The target is the epsilon chain of ATP synthase, part of the enzyme's central stalk. The binding site is a surface of strands and adjoining loops, and the binder is a helical minibinder of 87 residues.

Target sequence: MARQIHVEVVAVEEAIWAGDADMLVARTTEGELGVLAGHAPLLGQLKEPSEVRVKRPEGDLAWEVAGGFLSVGADGVTVLAESAQPTEPSR

Starting binder: SNESPEERLKRIQKKVMEKGKRLFREVLALQAKENPTVEETEDAIKRTKKLIKLAAKYQMEKTEAFFKKVLNSLNMFLEYVKALAAQ

Predicted complex (target, then binder):
């Protein structure tokens, strides 16, 4: 049914971004991860530091994330980080 | 001394976050084990619930919500571990 995955990117004390995406791309300590709708449940630790990218029809977004953890579940994917700074889109 | 109530809260929140980071790594290690036990999994659940309460106590709503998702993952993992033990 749903073709997009809900994404939440949060710092310890603030919401950085939330929205729907075609895919979330992250690099975990286990390797690069692409999360699509229907992805199996997963917990992961992000590399330090690493880029988290969401792919969307209206344009891609990315953050440089420090101290990040990731949870994939039925409700979507959540990134919890110590800090997340927006990066410019690729040209 | 010169620490305001707000500065004290921030210091405690940093300590709670450090506890959370250690717990998260331990949960990942547990879920990667070849032979996880029911006892180990129940202990991780107990410690995660304790962290959730600490995060709530110190106004860490996003951390609290995140570890509630970790708790859900551990509860599902416990059912898997129980099924392995029953074989």
């Amino acid at each position: 049914m749903a073709r997009q995955i809900h994404v939440e990117v949060v710092a310890v004390e603030e919401a950085i971004w939330a929205g729907d995406a075609d895919m979330l791309v992250a690099r975990t300590t286990e390797g690069e991860l692409g999360v699509l709708a229907g992805h199996a449940p997963l917990l992961g630790q992000l590399k330090e530091p690493s880029e988290v990218r969401v792919k969307r029809p209206e344009g891609d977004l990315a953050w440089e994330v420090a101290g990040g953890f990731l949870s994939v579940g039925a409700d979507g994917v959540t990134v919890l980080a110590e800090s997340a700074q927006p990066t410019e889109p690729s040209r | 001394s010169n620490e305001s109530p707000e500065e004290r809260l921030k210091r405690i929140q940093k300590k709670v976050m450090e506890k959370g980071k250690r717990l998260f790594r331990e949960v990942l290690a547990l879920q990667a084990k070849e032979n996880p036990t029911v006892e180990e999994t129940e202990d991780a659940i107990k410690r995660t619930k304790k962290l959730i309460k600490l995060a709530a106590k110190y106004q860490m709503e996003k951390t609290e919500a995140f570890f509630k998702k970790v708790l859900n993952s551990l509860n599902m993992f416990l059912e898997y571990v129980k099924a392995l033990a029953a074989q």

The site takes in target residues Val10 to Ala15, Pro41 to Gln45 and Phe69 to Val72, along with Thr78, Leu80 and Glu82. Binder helices 1 and 3 face it. All structures and outcomes here are computed predictions about the interface, not measurements. Each step edits the parent sequence, meaning the best binder so far, and is compared with it.

## Step 1: K21R

Binder Lys21, on helix 1, rests on target Phe69 and forms a salt bridge with target Glu82. With K21R, is binding predicted to drop?

No, it is predicted to stay about level, and lysine stays. Arginine keeps both partners, touches target Gly67 and adds a bridge to target Glu48, while binder Ser73 leaves target Leu43. Either positive side chain seems to serve.

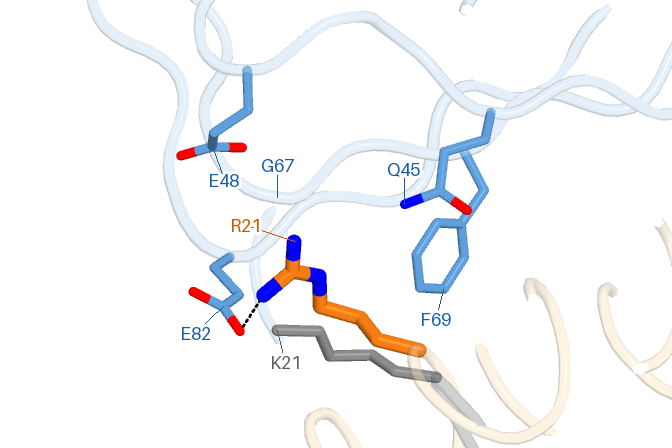
K21R, with the old side chain gray, the new one orange and target residues, including Glu48, Phe69 and Glu82, blue. Only one of the repeated predictions is pictured each time, with dashes for its possible hydrogen bonds; the text counts only contacts that most of the models share.

## Step 2: S73E

Binder Ser73, on helix 3, touches target Leu43. Is S73E a predicted upgrade or downgrade?

Neither: it is a sideways move and is not kept. Glutamate reaches target Pro41 as well as Leu43, but a charge beside these nonpolar residues may offset the added contact.

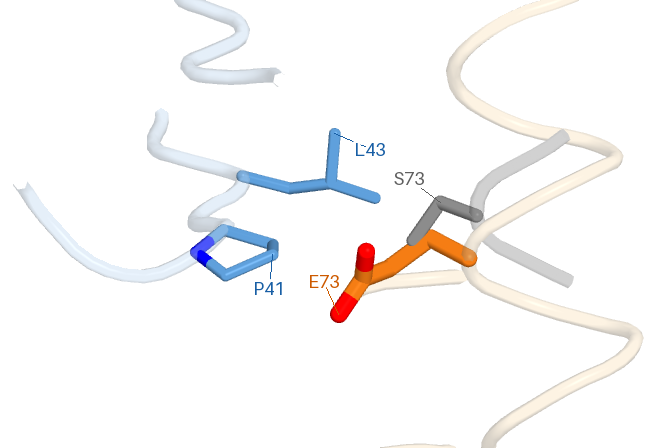
S73E beside target Pro41 and Leu43.

## Step 3: F66N

Binder Phe66, on helix 3, lies against target Phe69, Leu70, Ser71, Thr78 and Leu80. How does F66N alter the interaction?

The predicted interaction is greatly diminished, so phenylalanine stays. The variant cannot be placed reliably on the target, leaving its contacts unknown. A small polar amide probably cannot replace a ring on this largely hydrophobic patch.

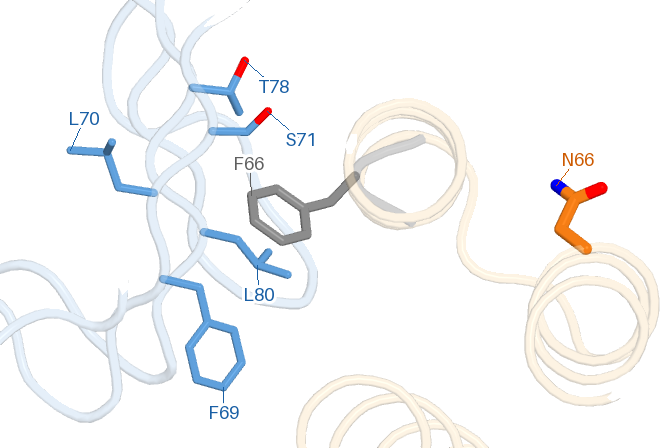
F66N laid onto the parent sequence's pose, with target Phe69, Leu70, Ser71, Thr78 and Leu80.

## Step 4: R25M

Binder Arg25, on helix 1, leans on target Gln45. Is the R25M variant expected to bind less or more avidly?

About equally, and it is set aside. Methionine still meets Gln45, though binder Phe24 no longer does. The charge here appears dispensable.

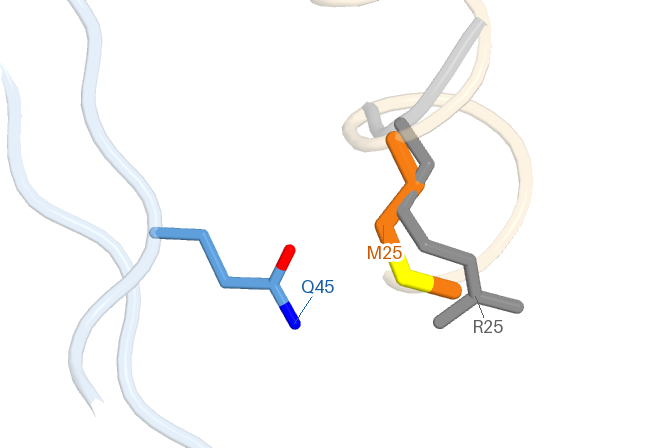
R25M beside target Gln45.

## Step 5: Q13K

Binder Gln13, on helix 1, only grazes target Glu13. Assume Q13K is introduced: does predicted binding fall?

No, it holds roughly steady, and the parent sequence stands. Lysine just brushes target Val12, and binder Lys69 picks up target Ser71. The edited position is probably too peripheral to matter much.

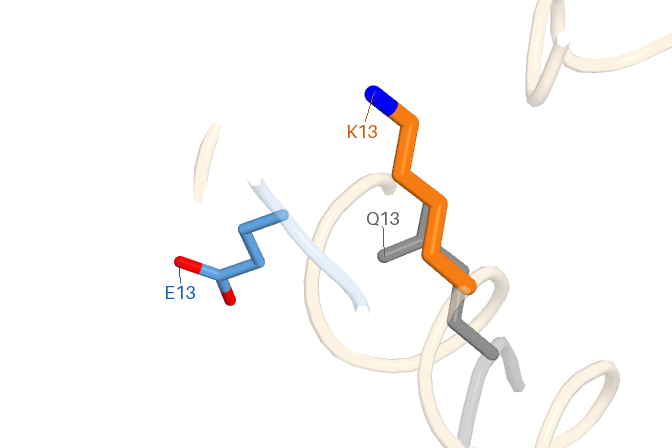
Q13K near target Glu13.

## Step 6: K62I

Binder Lys62, on helix 3, touches target Val10. For predicted binding, is K62I an upgrade or a downgrade?

An upgrade, and K62I joins the parent sequence. Isoleucine contacts target Val10, Glu13 and Glu14, with a backbone hydrogen bond to Glu13, while binder Lys69 gains target Ser71. Despite the acids nearby, a branched hydrophobic side chain apparently fits this spot better than a flexible positive one.

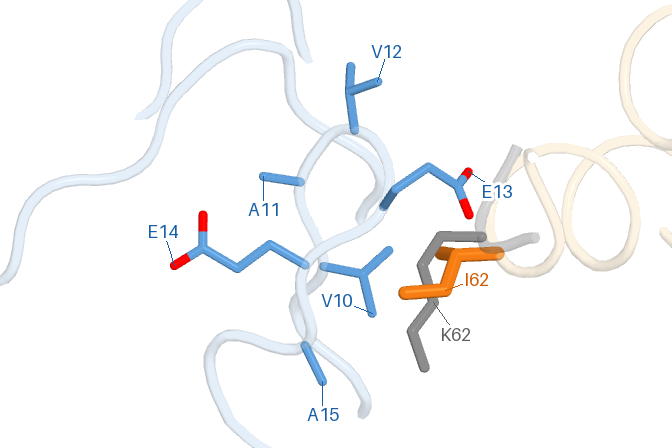
K62I along target Val10 to Ala15.

## Step 7: K69Y

Binder Lys69, on helix 3, now rests on target Ser71 and Thr78. What does K69Y do to the interaction?

The modelled interaction weakens sharply, and the edit is dropped. Tyrosine instead touches target Gly73 and hydrogen bonds to the backbone of target Ala74. The rigid ring may be unable to lie where lysine does.

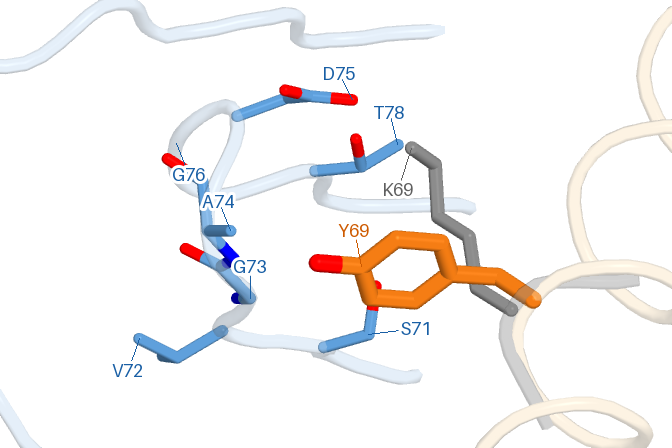
K69Y near target Ser71, Gly73, Ala74 and Thr78.

## Step 8: L28F

Binder Leu28, on helix 1, covers target Leu43, Gly44 and Gln45. Is the L28F variant predicted to bind less or more tightly?

Less tightly, so leucine stays. On the target, the ring keeps Leu43 and Gly44 but trades Gln45 for Glu30, which suggests that leucine's shape better matches this strand.

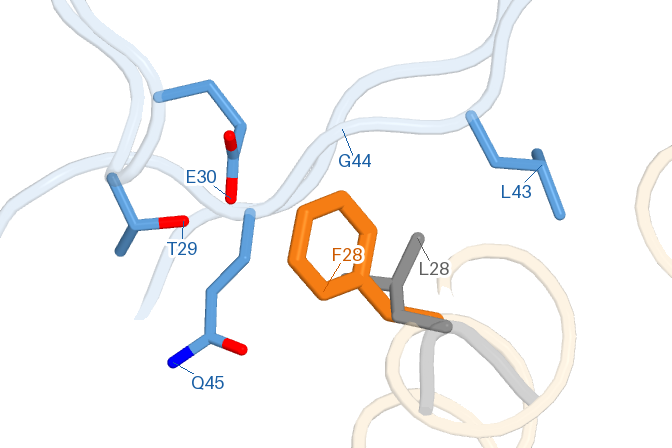
L28F with target Glu30, Leu43, Gly44 and Gln45.

## Step 9: K69R

Suppose binder Lys69, lying on target Ser71 and Thr78, receives the edit K69R. Is binding predicted to drop?

Yes, steeply, and lysine is retained. Arginine hydrogen bonds to target Ser71 and Thr78 and forms a salt bridge with target Asp75, while binder Ile62 loses target Glu14. These contacts do not readily explain so large a fall, though burying the bulkier charged group may be costly.

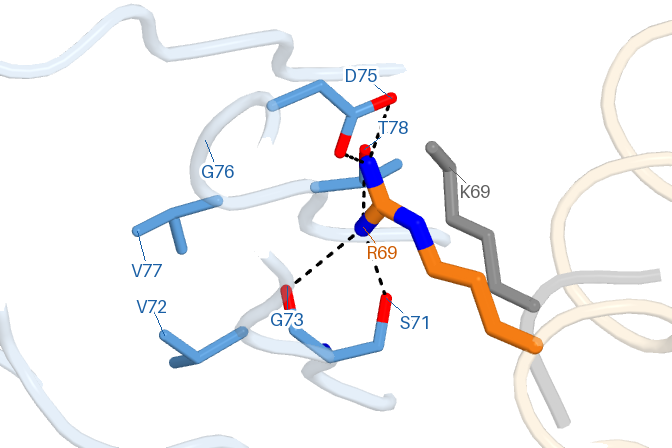
K69R with target Ser71, Asp75 and Thr78.

## Step 10: N72D

Binder Asn72, on helix 3, has no lasting contact with the target. Is N72D a computed upgrade or downgrade?

Neither, and the parent sequence is unchanged. Aspartate finds no steady partner either, so its charge probably sits in solvent.

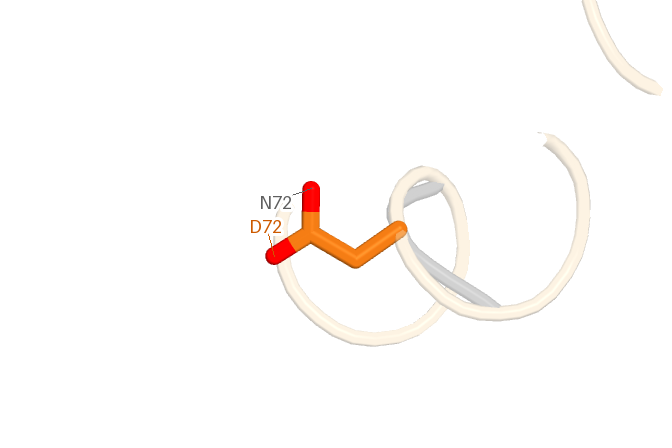
N72D, with no target residue near enough to draw.

## Step 11: F24T

Binder Phe24, on helix 1, spans target Leu43, Gly44 and Phe69. How does F24T change the interaction?

It is predicted to be far weaker, and the edit is discarded. Threonine reaches Leu43 and Phe69 but not Gly44, and binder Ser73 loses target Leu43. The smaller side chain likely leaves hydrophobic space unfilled.

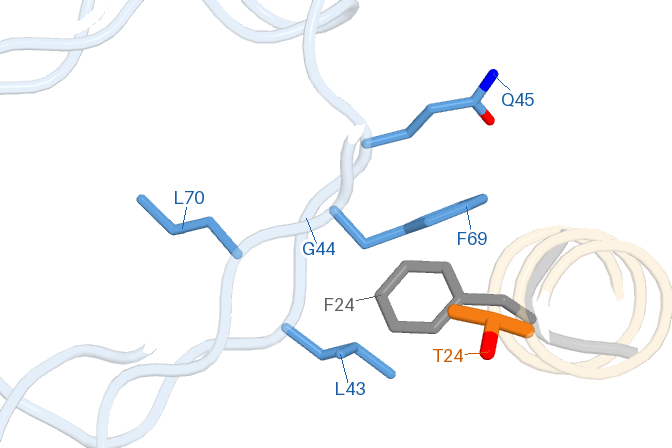
F24T against target Leu43, Gly44 and Phe69.

## Step 12: E18G

Binder Glu18, on helix 1, is near the like-charged target Glu82 in the starting design but has no steady contact in the parent sequence. Should we expect E18G to bind less or more avidly?

About equally, by prediction, so glutamate stays. Glycine also holds no contact, suggesting that the position contributes little.

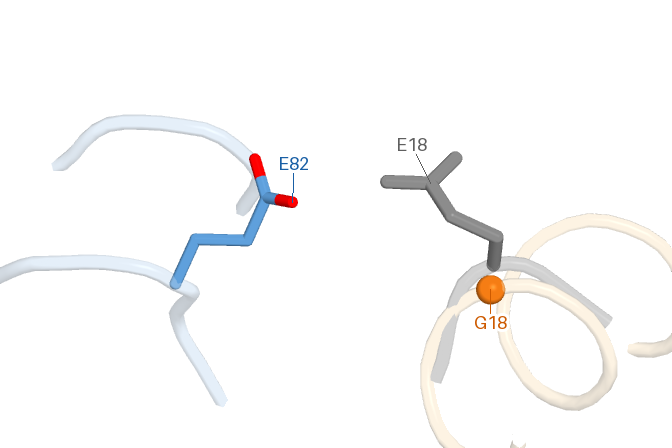
E18G near target Glu82.

## Step 13: F66L

Binder Phe66 still covers target Phe69, Leu70, Ser71, Thr78 and Leu80. If F66L is introduced, does predicted binding drop?

Yes, by a wide margin, and the edit is not kept. No dependable bound arrangement emerges. Hydrophobicity alone seems insufficient without the ring's broad, flat face.

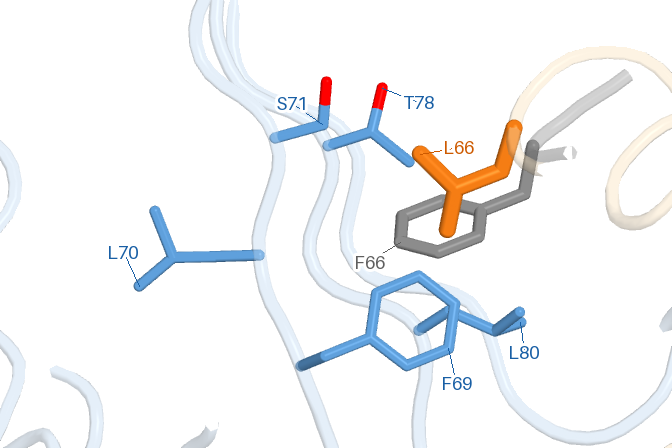
F66L with target Phe69, Leu70, Ser71, Thr78 and Leu80.

## Step 14: K21V

Binder Lys21 lies along target Phe69 and Glu82, pairing its charge with the latter. Is K21V a predicted upgrade or downgrade?

A large downgrade, so lysine remains. Valine keeps only Phe69. Since arginine preserves the salt bridge and is tolerated, a long positive side chain is probably what matters.

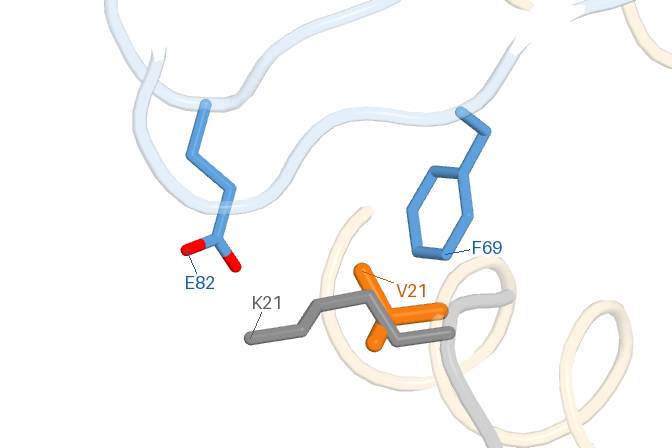
K21V beside target Phe69 and Glu82.

## Step 15: F24Y

Binder Phe24 sits on target Leu43, Gly44 and Phe69. How does F24Y, which adds a hydroxyl, affect the interaction?

The computed interaction is much diminished, and phenylalanine stays. Tyrosine keeps those contacts and hydrogen bonds to the target backbone at Gly44 and Leu70, so the contacts alone do not explain the loss. Stripping water from the hydroxyl may cost more than those bonds repay.

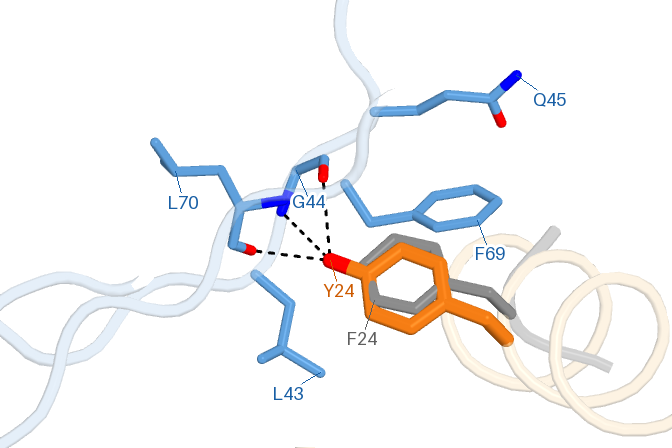
F24Y with target Leu43, Gly44, Phe69 and Leu70.

## Step 16: S73H

Binder Ser73 contacts target Leu43. Is the S73H variant predicted to bind less or more avidly than the parent sequence?

More avidly, and S73H is carried forward alongside K62I. Histidine nestles against target Pro41, Leu42 and Leu43 and hydrogen bonds to target Ser71 and the backbone of target Val72. Its ring seems to combine packing and polar bonding in a way glutamate does not.

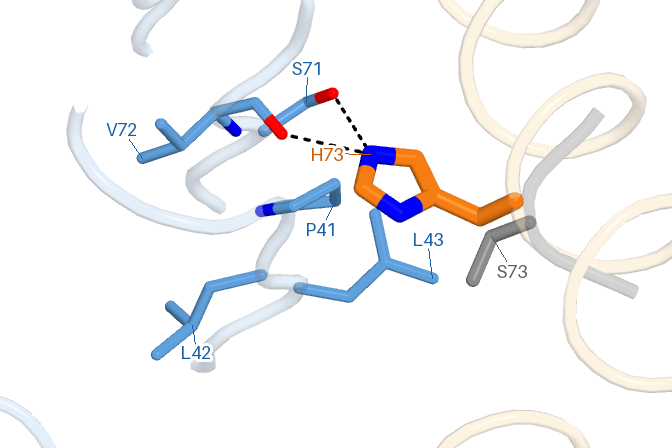
S73H among target Pro41, Leu42, Leu43, Ser71 and Val72.

## Step 17: H73I

Binder His73 now touches target Pro41 to Leu43 and bonds to target Ser71 and Val72. With H73I, is binding expected to drop?

No, it is predicted to stay about level, and histidine is kept. Isoleucine meets Pro41 and Leu43 without hydrogen bonds. Elsewhere, binder Ile62 gains target Ala15 and binder Lys69 loses target Ser71. Nonpolar packing can apparently stand in for histidine's bonds.

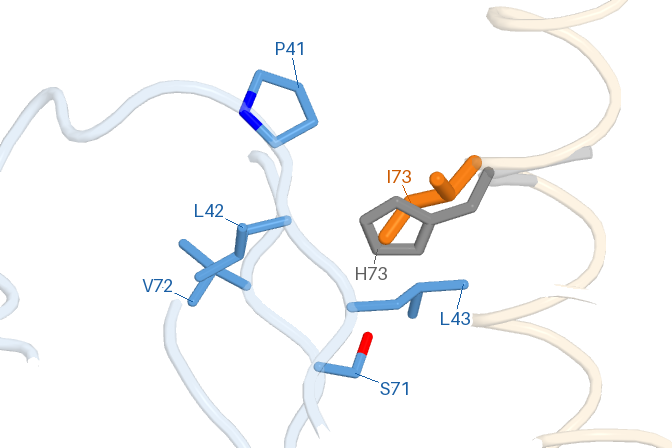
H73I among target Pro41, Leu42, Leu43, Ser71 and Val72.

## Step 18: F66L alongside His73

With His73 in the binder, its Phe66 still contacts target Phe69, Leu70, Ser71, Thr78 and Leu80. Is F66L a predicted upgrade or downgrade in this setting?

A downgrade, and it is left behind. Leucine retains only Leu80. Binder Arg25 and Leu28 gain target Phe69, but binder Phe24, Lys69 and Val70 lose target Gly44, Ser71 and Leu43 respectively. The ring may therefore help seat both helices.

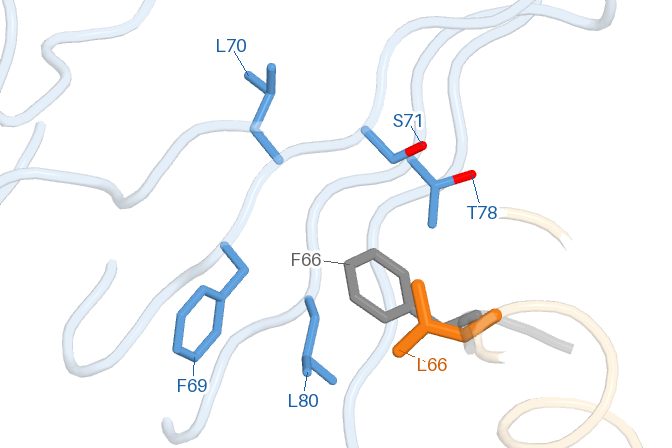
F66L in the His73 binder, with target Phe69, Leu70, Ser71, Thr78 and Leu80.

## Step 19: T63V

Binder Thr63, on helix 3, makes backbone and side-chain hydrogen bonds to target Glu13. How does T63V alter the interaction?

The predicted interaction is enhanced, and T63V is kept. Valine rests on target Val12 instead. Binder Met60 and Glu61 also let go of target Glu13, and binder Met17 shifts from target Leu80 to target Phe69. Swapping a hydroxyl for a methyl plausibly suits the nonpolar part of this loop.

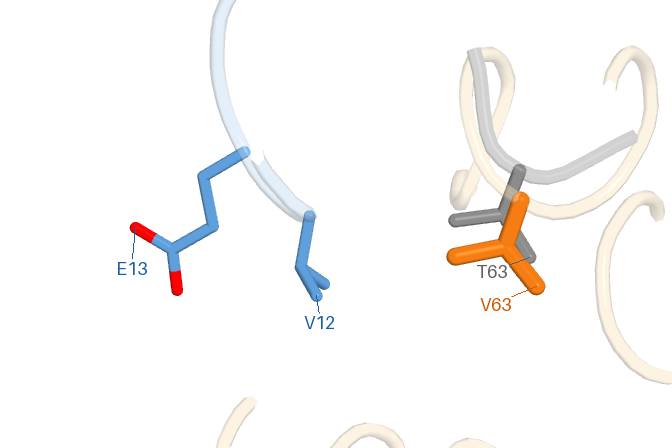
T63V beside target Val12 and Glu13.

## What the predictions favor

The best design overall carries K62I, T63V and S73H, and is predicted to bind far better than the starting binder.

Its sequence: SNESPEERLKRIQKKVMEKGKRLFREVLALQAKENPTVEETEDAIKRTKKLIKLAAKYQMEIVEAFFKKVLNHLNMFLEYVKALAAQ

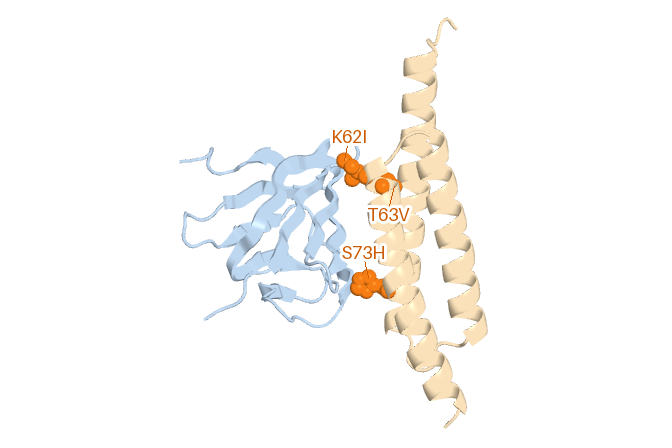
The final complex, with the target pale blue, the binder pale orange and side chains that differ from the start as orange spheres.

The predictions favor a hydrophobic center built on binder Phe24, over target Leu43, Gly44 and Phe69, and binder Phe66, over the patch around target Phe69 and Leu80. Around it, they favor lysine or arginine at binder position 21 to pair with target Glu82, leucine at 28 and lysine at 69. Binder positions 62 and 63 do best with branched nonpolar side chains against target Val10 and Val12, and position 73 with histidine or isoleucine against target Pro41 and Leu43. The edits tried at binder positions 13, 18, 25 and 72 make little difference.

In the binder, the predictions argue against shrinking either phenylalanine, adding a hydroxyl at 24, putting a short uncharged residue at 21, or enlarging 28 or 69. Extra hydrogen bonds and salt bridges do not by themselves improve modelled binding to this target, where a well-fitting shape appears to count for more.